Side-chain swaps in a minibinder against ribosomal protein uL30

The target is the large ribosomal subunit protein uL30 from Bilateria, possibly a single domain of it.

Target sequence: MYRREIRMNRMARKAGNFYVPAEPKLAFVIRIRGINGVSPKVRKVLQLLRLRQIFNGVFVKLNKASINMLRIAEPYIAWGYPNLKSVRELVYKRGYGKIKKQRIPLTDNSLIEKTLGPCGIICVEDLIHEIYTVGRNFKAANNFLWPFKLSSPRGGMNKKTTHFVEGGDAGNREDQINRLIRRMN

Starting binder sequence: DDEFDEIILFALLVLYDNGNEELKEMLKEYISKNPGIVEKVLEMIGGDEELVEVFEEIIEEVEEQ

Modelled complex:
């Protein structure tokens, strides 16, 4: 049994049910503040996340460490737990791949197969599945995806600098991220 | 500033583990230049056993030169 399969089985047993909503494994992270007044520490974290422009979005595998990293940039991002519909719609509408260091639209499954075929990812649906499930090849799939360039949200933002819990837009909004994705995709 | 370097090393590790393979050489360089912060970064990881294993493998690579 592969280490990934053992780990996934252990997590499922710990949760104690067939659907595992209590332990989200995937986040979608959107940069919601621009470049003015960003501390050097936060700027570097945003750059490493590949969130170079406002309304750029990326998938992040969740664990204690990645959550702690997101907290460093928290006033500048909105994030939460994307559902399958959101992942599919993001990849189909705005999915670009990193091919020869260029941003190439994923218009053809051959583009995916050429790069990710050795990992068993040969089509758009395989890519979506691997990202959504945070599978064994999530690292390669996520590296292949270019950061999503989203639009400004329809209906606008509330308060960019206050946390979601306080009525603002920043920070973890759990499954409410899917409503934001729909407004920006 | 040691706090800045600790945060950057931590972020490099997390994002390398998240798929940013391009960060591996920068991560190794940071460890090599900043051996005194490795224990603090291990504390920042907390109890994430998988990430500790990843970090220790990179540290071993740096020590092998």
């Amino acid at each position: 049994m592969y280490r990934r399969e053992i780990r996934m089985n252990r997590m499922a047993r710990k949760a104690g049910n067939f659907y595992v909503p209590a332990e989200p494994k995937l986040a979608f992270v959107i940069r919601i503040r621009g470049i003015n007044g960003v501390s050097p520490k936060v700027r570097k974290v945003l750059q490493l996340l590949r969130l170079r422009q406002i309304f750029n979005g990326v998938f992040v595998k969740l664990n204690k460490a990645s959550i702690n990293m997101l907290r460093i940039a928290e006033p500048y991002i909105a994030w939460g737990y994307p559902n399958l519909k959101s992942v599919r719609e993001l990849v189909y509408k705005r999915g670009y791949g990193k091919i020869k260091k260029q941003r190439i639209p994923l218009t053809d499954n051959s583009l995916i197969e050429k790069t990710l075929g050795p990992c068993g990812i040969i089509c758009v649906e395989d890519l979506i599945h691997e990202i959504y499930t945070v599978g064994r090849n999530f690292k390669a799939a996520n590296n292949f995806l270019w950061p999503f360039k989203l639009s400004s949200p329809r209906g606008g933002m509330n308060k960019k600098t206050t946390h979601f819990v306080e009525g603002g837009d920043a920070g973890n909004r759990e499954d409410q991220i899917n409503r934001l994705i729909r407004r920006m995709n | 500033d040691d706090e800045f370097d600790e945060i950057i090393l931590f972020a490099l590790l997390v994002l390398y583990d998240n798929g940013n393979e391009e960060l591996k050489e920068m991560l190794k360089e940071y460890i090599s230049k900043n051996p005194g912060i490795v224990e603090k970064v291990l504390e920042m990881i907390g109890g994430d056993e998988e990430l500790v294993e990843v970090f220790e493998e990179i540290i071993e690579e740096v020590e092998e030169q």

No experiment stands behind the structures or binding outcomes that follow; all are computed predictions.

The first design carries E22K, which is predicted to be strongly unfavorable for binding uL30. In the starting binder, Glu22 on the second helix forms a salt bridge with the target's Lys98. With lysine there, the model cannot place the binder reliably. A likely reason is that the swap replaces an attraction with two positive charges facing each other. The starting binder remains the parent, the best design so far and the one on which the next swap is made.

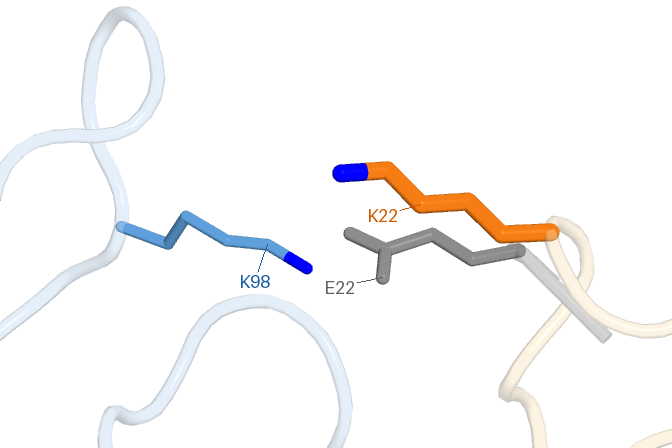
E22K near the target's Lys98, with the old side chain in gray, the new one in orange and target residues in blue. Dashes in these pictures mark polar contacts in a single prediction; the text follows the consensus of the predictions, so the two can differ.

In this binder, D17H sharply reduces predicted binding. Asp17, on the binder's first helix, pairs its negative charge with the target's Lys61, while the histidine variant yields no trustworthy complex. Histidine is bulkier and mostly uncharged at neutral pH, so the loss could reflect charge, fit or both. Asp17 stays.

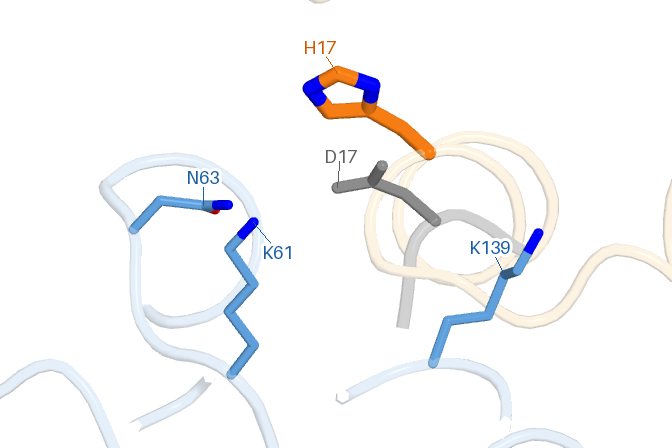
D17H with the target's Lys61, Asn63 and Lys139.

For F10E/N18I, the affinity prediction is a steep decline from the parent. Both positions lie on the binder's first helix. Phe10 rests against the target's Ala65, Asn68 and Met69. The binder's Asn18 touches the target's Val60 and Lys61, hydrogen-bonds to the Lys61 backbone, and uses its own backbone to bond with the target's Asn142. The variant has no dependable pose. Glutamate brings charge to a largely nonpolar patch, and isoleucine has no side-chain group for hydrogen bonding, so either could be responsible. Neither is kept.

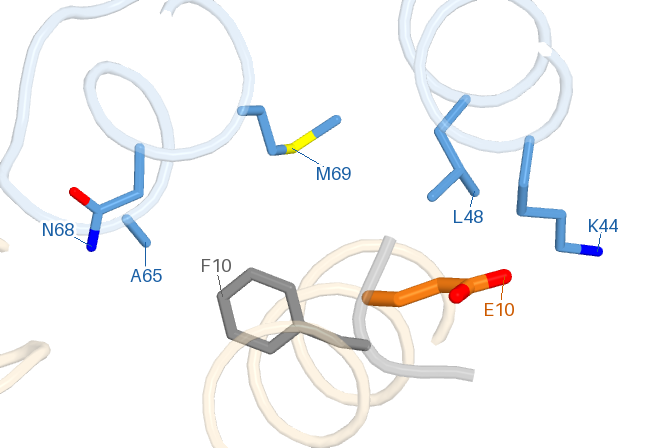
F10E with the target's Lys44, Leu48, Ala65, Asn68 and Met69.

The binder with N18Q is predicted to be a hit comparable to the parent. Glutamine keeps the amide but holds it one carbon farther out. It still touches the target's Lys61 and bonds to that backbone, but the contacts with the target's Val60 and Asn142 disappear, as does the salt bridge from the binder's Asp17 to Lys61. The contacts do not explain why these losses cost so little. The parent is unchanged.

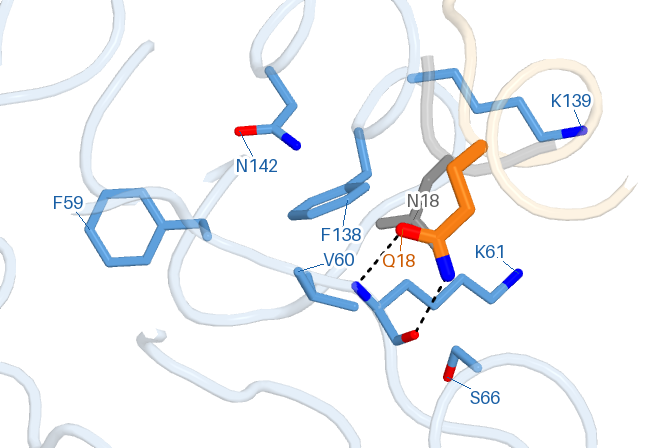
N18Q among the target's Phe59, Val60, Lys61, Ser66, Phe138, Lys139 and Asn142.

With D2Y/F4Y on the binder, predicted binding is up against the parent. Asp2, in the binder's opening loop, has no lasting contact with the target, whereas Tyr2 hydrogen-bonds through its backbone to the target's Lys41. At the start of the first helix, Tyr4 lies against the target's Pro40 and Lys41 just as Phe4 does. An aromatic ring suits a proline ring and the carbon stem of a lysine, and the added hydroxyl may suit their polar surroundings. The gain cannot be assigned to either swap alone. Both are carried into the new parent.

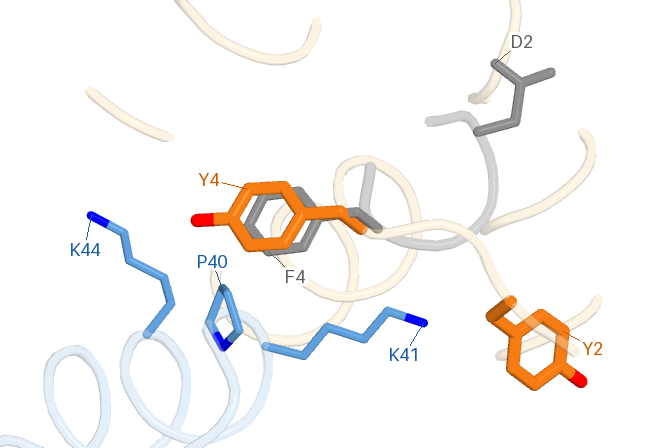
D2Y/F4Y beside the target's Pro40, Lys41 and Lys44.

D48E is predicted to be strongly favorable for binding uL30. In the parent, the binder's Asp48 sits in a loop and only grazes the target's Asn63. Glu48 settles against the target's Asn63 and Lys64 and forms a hydrogen bond to the Lys64 backbone. The charge is the same, so the benefit probably comes from reach: one more methylene brings the carboxylate to a partner that aspartate misses. This design becomes the parent.

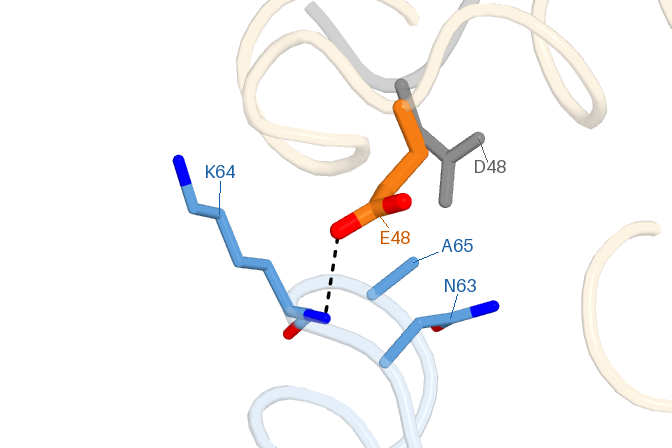
D48E with the target's Asn63, Lys64 and Ala65.

In the model, F10Y/N18Q greatly reduces binding. The binder's Tyr10 keeps the phenylalanine's contacts with the target's Ala65, Asn68 and Met69 and adds a hydrogen bond to the Ala65 backbone. Gln18 again holds the target's Lys61 while giving up Val60 and Asn142. The binder's Asp17 trades its salt bridge with Lys61 for a backbone hydrogen bond to the target's Lys139. The binder's Asn20 also loses its bond to the target's Leu48 backbone, and the binder's Glu21 leaves the target's Asn143. A new hydrogen bond evidently does not guarantee a better design, and the pair is dropped.

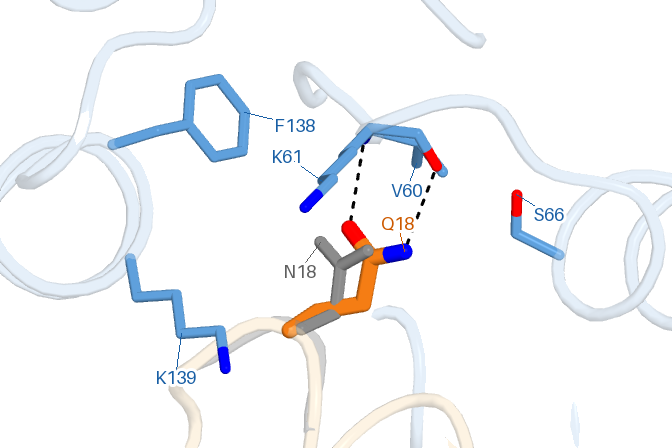
N18Q near the target's Val60, Lys61, Ser66, Phe138 and Lys139, with the old binder superimposed on the new pose.

For N18Q alone on the same parent, the affinity prediction shows no real departure. The binder's Gln18, Asp17, Asn20 and Glu21 change contacts just as they do in the double swap, and its Phe10 now also reaches the target's Ile72. This comparison points to F10Y as the source of the previous drop, at least alongside Gln18. Perhaps the patch around the target's Ala65 and Met69 accommodates a plain ring better than one with a hydroxyl that must shed water. The parent keeps Asn18.

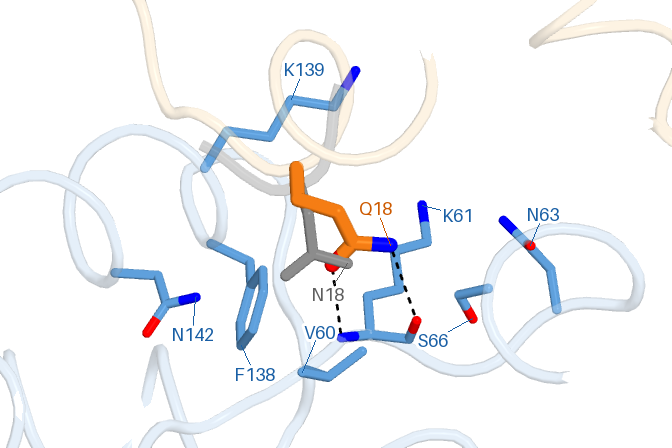
N18Q with the target's Val60, Lys61, Asn63, Ser66, Phe138, Lys139 and Asn142.

The binder with M44L is a comparable hit to the parent in the prediction. Met44, on the binder's third helix, hydrogen-bonds to the target's Asn68 through its backbone, and leucine does the same. A main-chain contact can plausibly survive an exchange between similar hydrophobic side chains. Elsewhere, the binder's Phe10 gains the target's Ile72, and the binder's Asn20 loses its bond to the target's Leu48. The swap is not adopted.

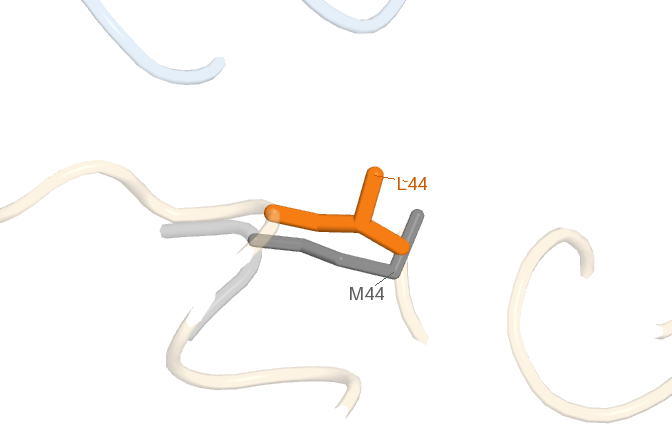
M44L on the binder, with no target residue close enough to be drawn.

M26E on the binder sends predicted binding up relative to the parent. Met26, on the second helix, merely brushes the target's Leu48, while Glu26 forms a salt bridge with the target's Lys44. The binder's Ile7 loses contact with the target's Lys41, and its Ala11 with the target's Met69, yet the design still comes out ahead. An underused hydrophobic side chain seems to have been worth less here than an acid within reach of a lysine. Glu26 joins the parent.

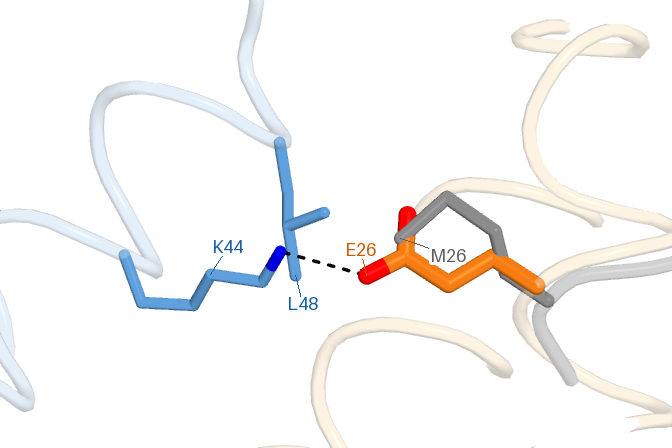
M26E beside the target's Lys44 and Leu48.

I8A has no appreciable predicted effect on binding uL30. Ile8, on the binder's first helix, leans on the target's Lys44, and the much smaller alanine still touches it. The binder's Tyr4 now contacts Lys44 as well, while its Asp1 gains a salt bridge and its Tyr2 a backbone hydrogen bond to the target's Lys41. These additions may offset the lost bulk. The parent retains Ile8.

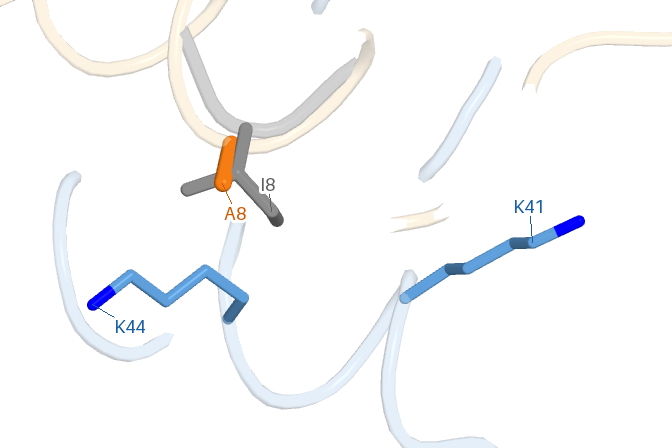
I8A with the target's Lys41 and Lys44.

In the current parent, N18Q reduces predicted binding. Here the binder's Asn18 bonds to the backbones of the target's Phe59 and Lys61, touches Val60, and makes its own backbone bond to the target's Asn142. Gln18 engages only Lys61. The binder's Asp17 loses its salt bridge and backbone bond to Lys61, and its Asn20 lets go of the target's Leu48. New contacts from the binder's Ile7, Phe10 and Met44 do not make up the difference. The shorter amide has a fuller hydrogen-bond network in this parent, which may be why a previously neutral swap now carries a cost. Asn18 stays.

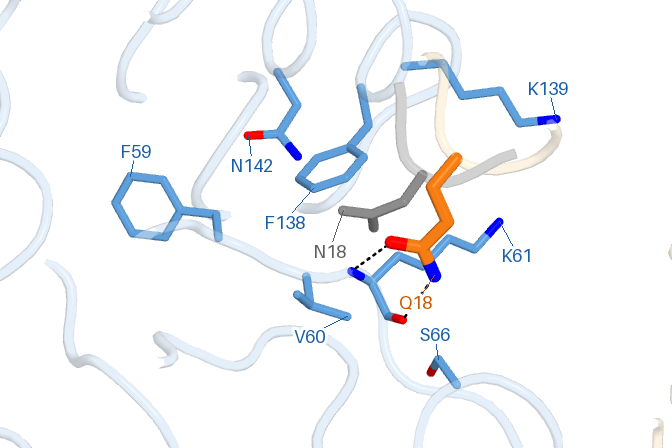
N18Q surrounded by the target's Phe59, Val60, Lys61, Ser66, Phe138, Lys139 and Asn142.

For N18Q/S32R, the affinity prediction is a decline from the parent. Position 32, on the binder's second helix, has no consistent target contact as serine or arginine. Gln18 again keeps only the target's Lys61, with the same losses at the binder's Asp17 and Asn20. Since N18Q alone gives a similar decline, it probably accounts for this one, and arginine offers no evident rescue. Both swaps are set aside.

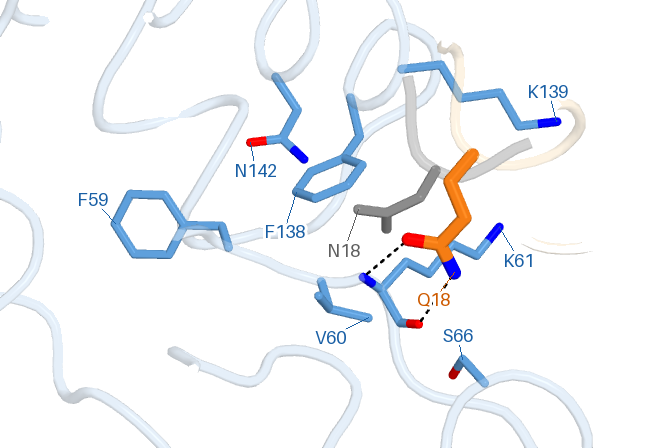
N18Q and the target's Phe59, Val60, Lys61, Ser66, Phe138, Lys139 and Asn142.

The binder with E3S/L12A is expected to be about as strong a hit as the parent. Its loop residue Glu3, which pairs with the target's Lys41 in the starting design, has no stable partner in this parent, and neither does Ser3. On the first helix, Ala12 still touches the target's Leu48 as Leu12 does, though the binder's Glu21 loses its backbone bond to the target's Asn143. Position 12 appears not to need a large side chain, but the parent is unchanged.

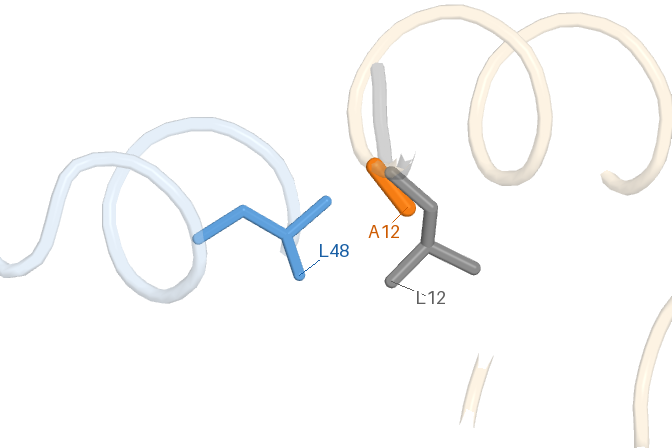
L12A next to the target's Leu48.

With D17S/E64N on the binder, predicted binding is far down against the parent. The binder's Asp17 makes a salt bridge and a backbone hydrogen bond with the target's Lys61, whereas its Glu64, on the fourth helix, stays clear of the target. No reliable complex emerges for the variant. D17S is the likelier cause, since serine, like histidine earlier, lacks the negative charge, although the two swaps are not separated. That salt bridge also vanishes in neutral N18Q designs, so aspartate may contribute more than this one pairing. Neither swap is kept.

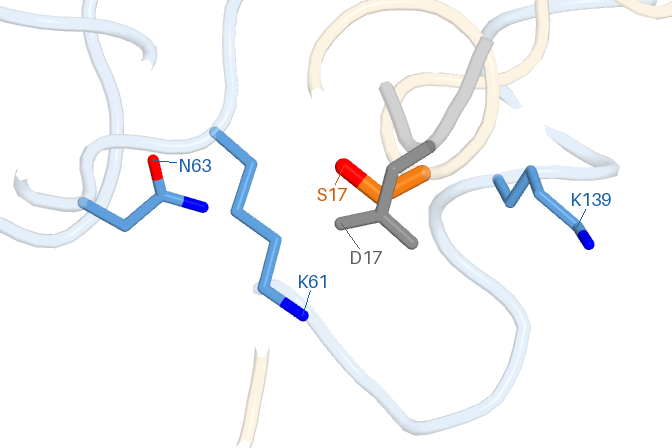
D17S with the target's Lys61, Asn63 and Lys139.

N20Q is predicted to be unfavorable for binding uL30. Asn20, in the loop between the binder's first two helices, bonds to the target's Leu48 backbone and lies against the target's Arg50. Glutamine preserves these contacts, but its neighbors suffer: the binder's Glu21 comes away from the target's Asn143, and its Leu23 from the target's Leu48. The binder's Tyr2, Ile7 and Ala11 gain contacts without repairing the loss. The longer side chain may nudge the start of the second helix out of place. Asn20 remains.

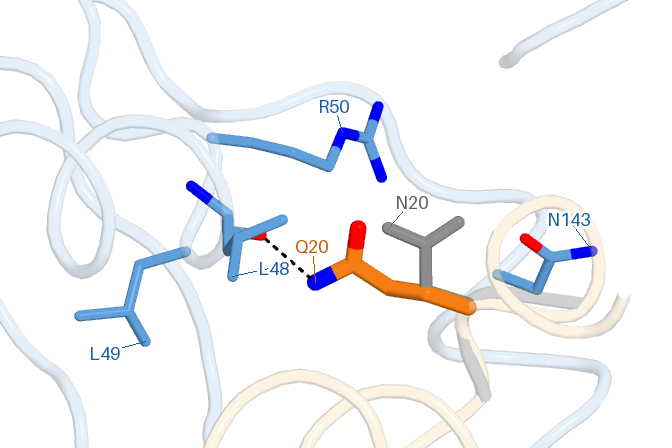
N20Q near the target's Leu48, Leu49, Arg50 and Asn143, with the old binder superimposed on the new pose.

In this binder, E21K does not noticeably alter predicted binding. Glu21, on the second helix, touches the target's Asn143 and bonds to it through the binder's backbone, and lysine does both too. Neither contact requires a particular charge, which probably explains why reversal is tolerated here but not at the binder's neighboring Glu22. The parent keeps Glu21.

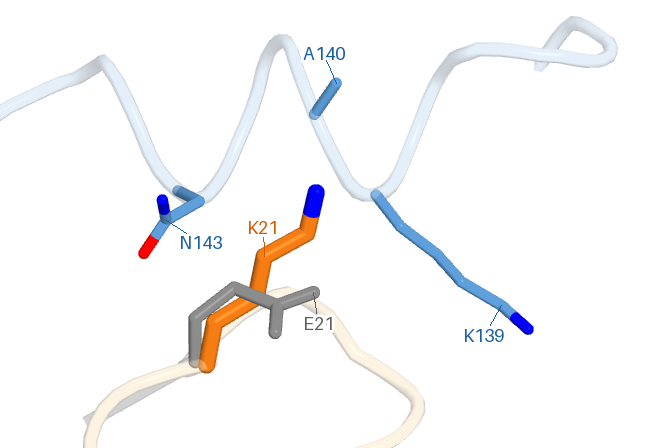
E21K with the target's Lys139, Ala140 and Asn143.

For N18P/E48L, the affinity prediction is a large decline from the parent. The binder's Asn18 bonds to the target's Phe59, Lys61 and Asn142, and its Glu48 sits against the target's Asn63 and Lys64, bonding to the latter's backbone. The model finds no convincing placement for the variant. Proline removes the side-chain amide and tends to distort a helix, while leucine cannot supply the carboxylate's hydrogen bond. Either or both could explain the result, and the pair is discarded.

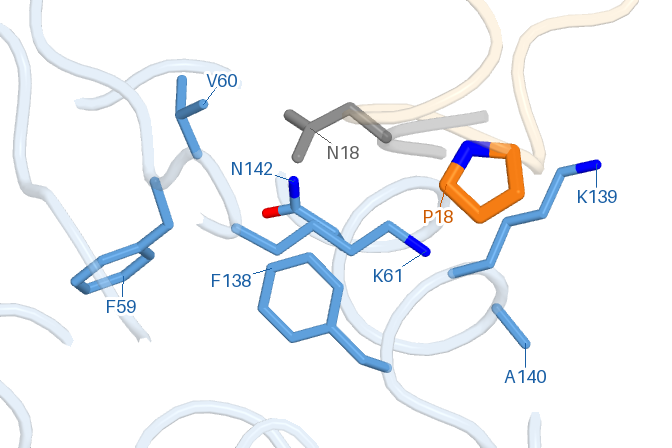
N18P near the target's Phe59, Val60, Lys61, Phe138, Lys139, Ala140 and Asn142, with the variant superimposed on the earlier design's pose.

The best design overall carries D2Y/F4Y/M26E/D48E. It is predicted to bind far better than the starting binder, and its interface is modelled with confidence.

Final binder sequence: DYEYDEIILFALLVLYDNGNEELKEELKEYISKNPGIVEKVLEMIGGEEELVEVFEEIIEEVEEQ

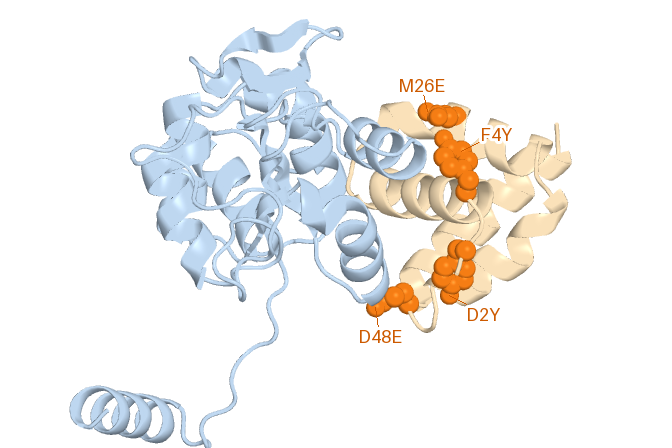
The whole final complex, with the target in pale blue, the binder in pale orange and side chains that differ from the start as orange spheres.

For this target, the predictions favor a nonpolar helix face bordered by well-placed acids and short amides. The binder's Ile7, Phe10, Val14 and Leu15 cover the target surface formed by Leu48, Leu49, Ala65, Ser66, Asn68, Met69 and Ile72. Phenylalanine is the safest choice at binder position 10, where designs with glutamate or tyrosine fare badly, though each also carries another swap. Tyrosines at binder positions 2 and 4 help as a pair, with Tyr4 resting on the target's Pro40 and Lys41.

Around that face, the predictions favor the binder's Asp17, Glu22 and Glu26 opposite the target's Lys61, Lys98 and Lys44, respectively. Length matters as well as chemistry: binder position 48 prefers glutamate, which reaches the target's Lys64 backbone, while positions 18 and 20 do best with asparagine against the target's main chain. Binder positions 3, 8, 12, 21 and 44 tolerate the swaps tried without gaining from them. The changes to avoid are removing the acid at 17, reversing the charge at 22, and lengthening or removing the amides at 18 and 20.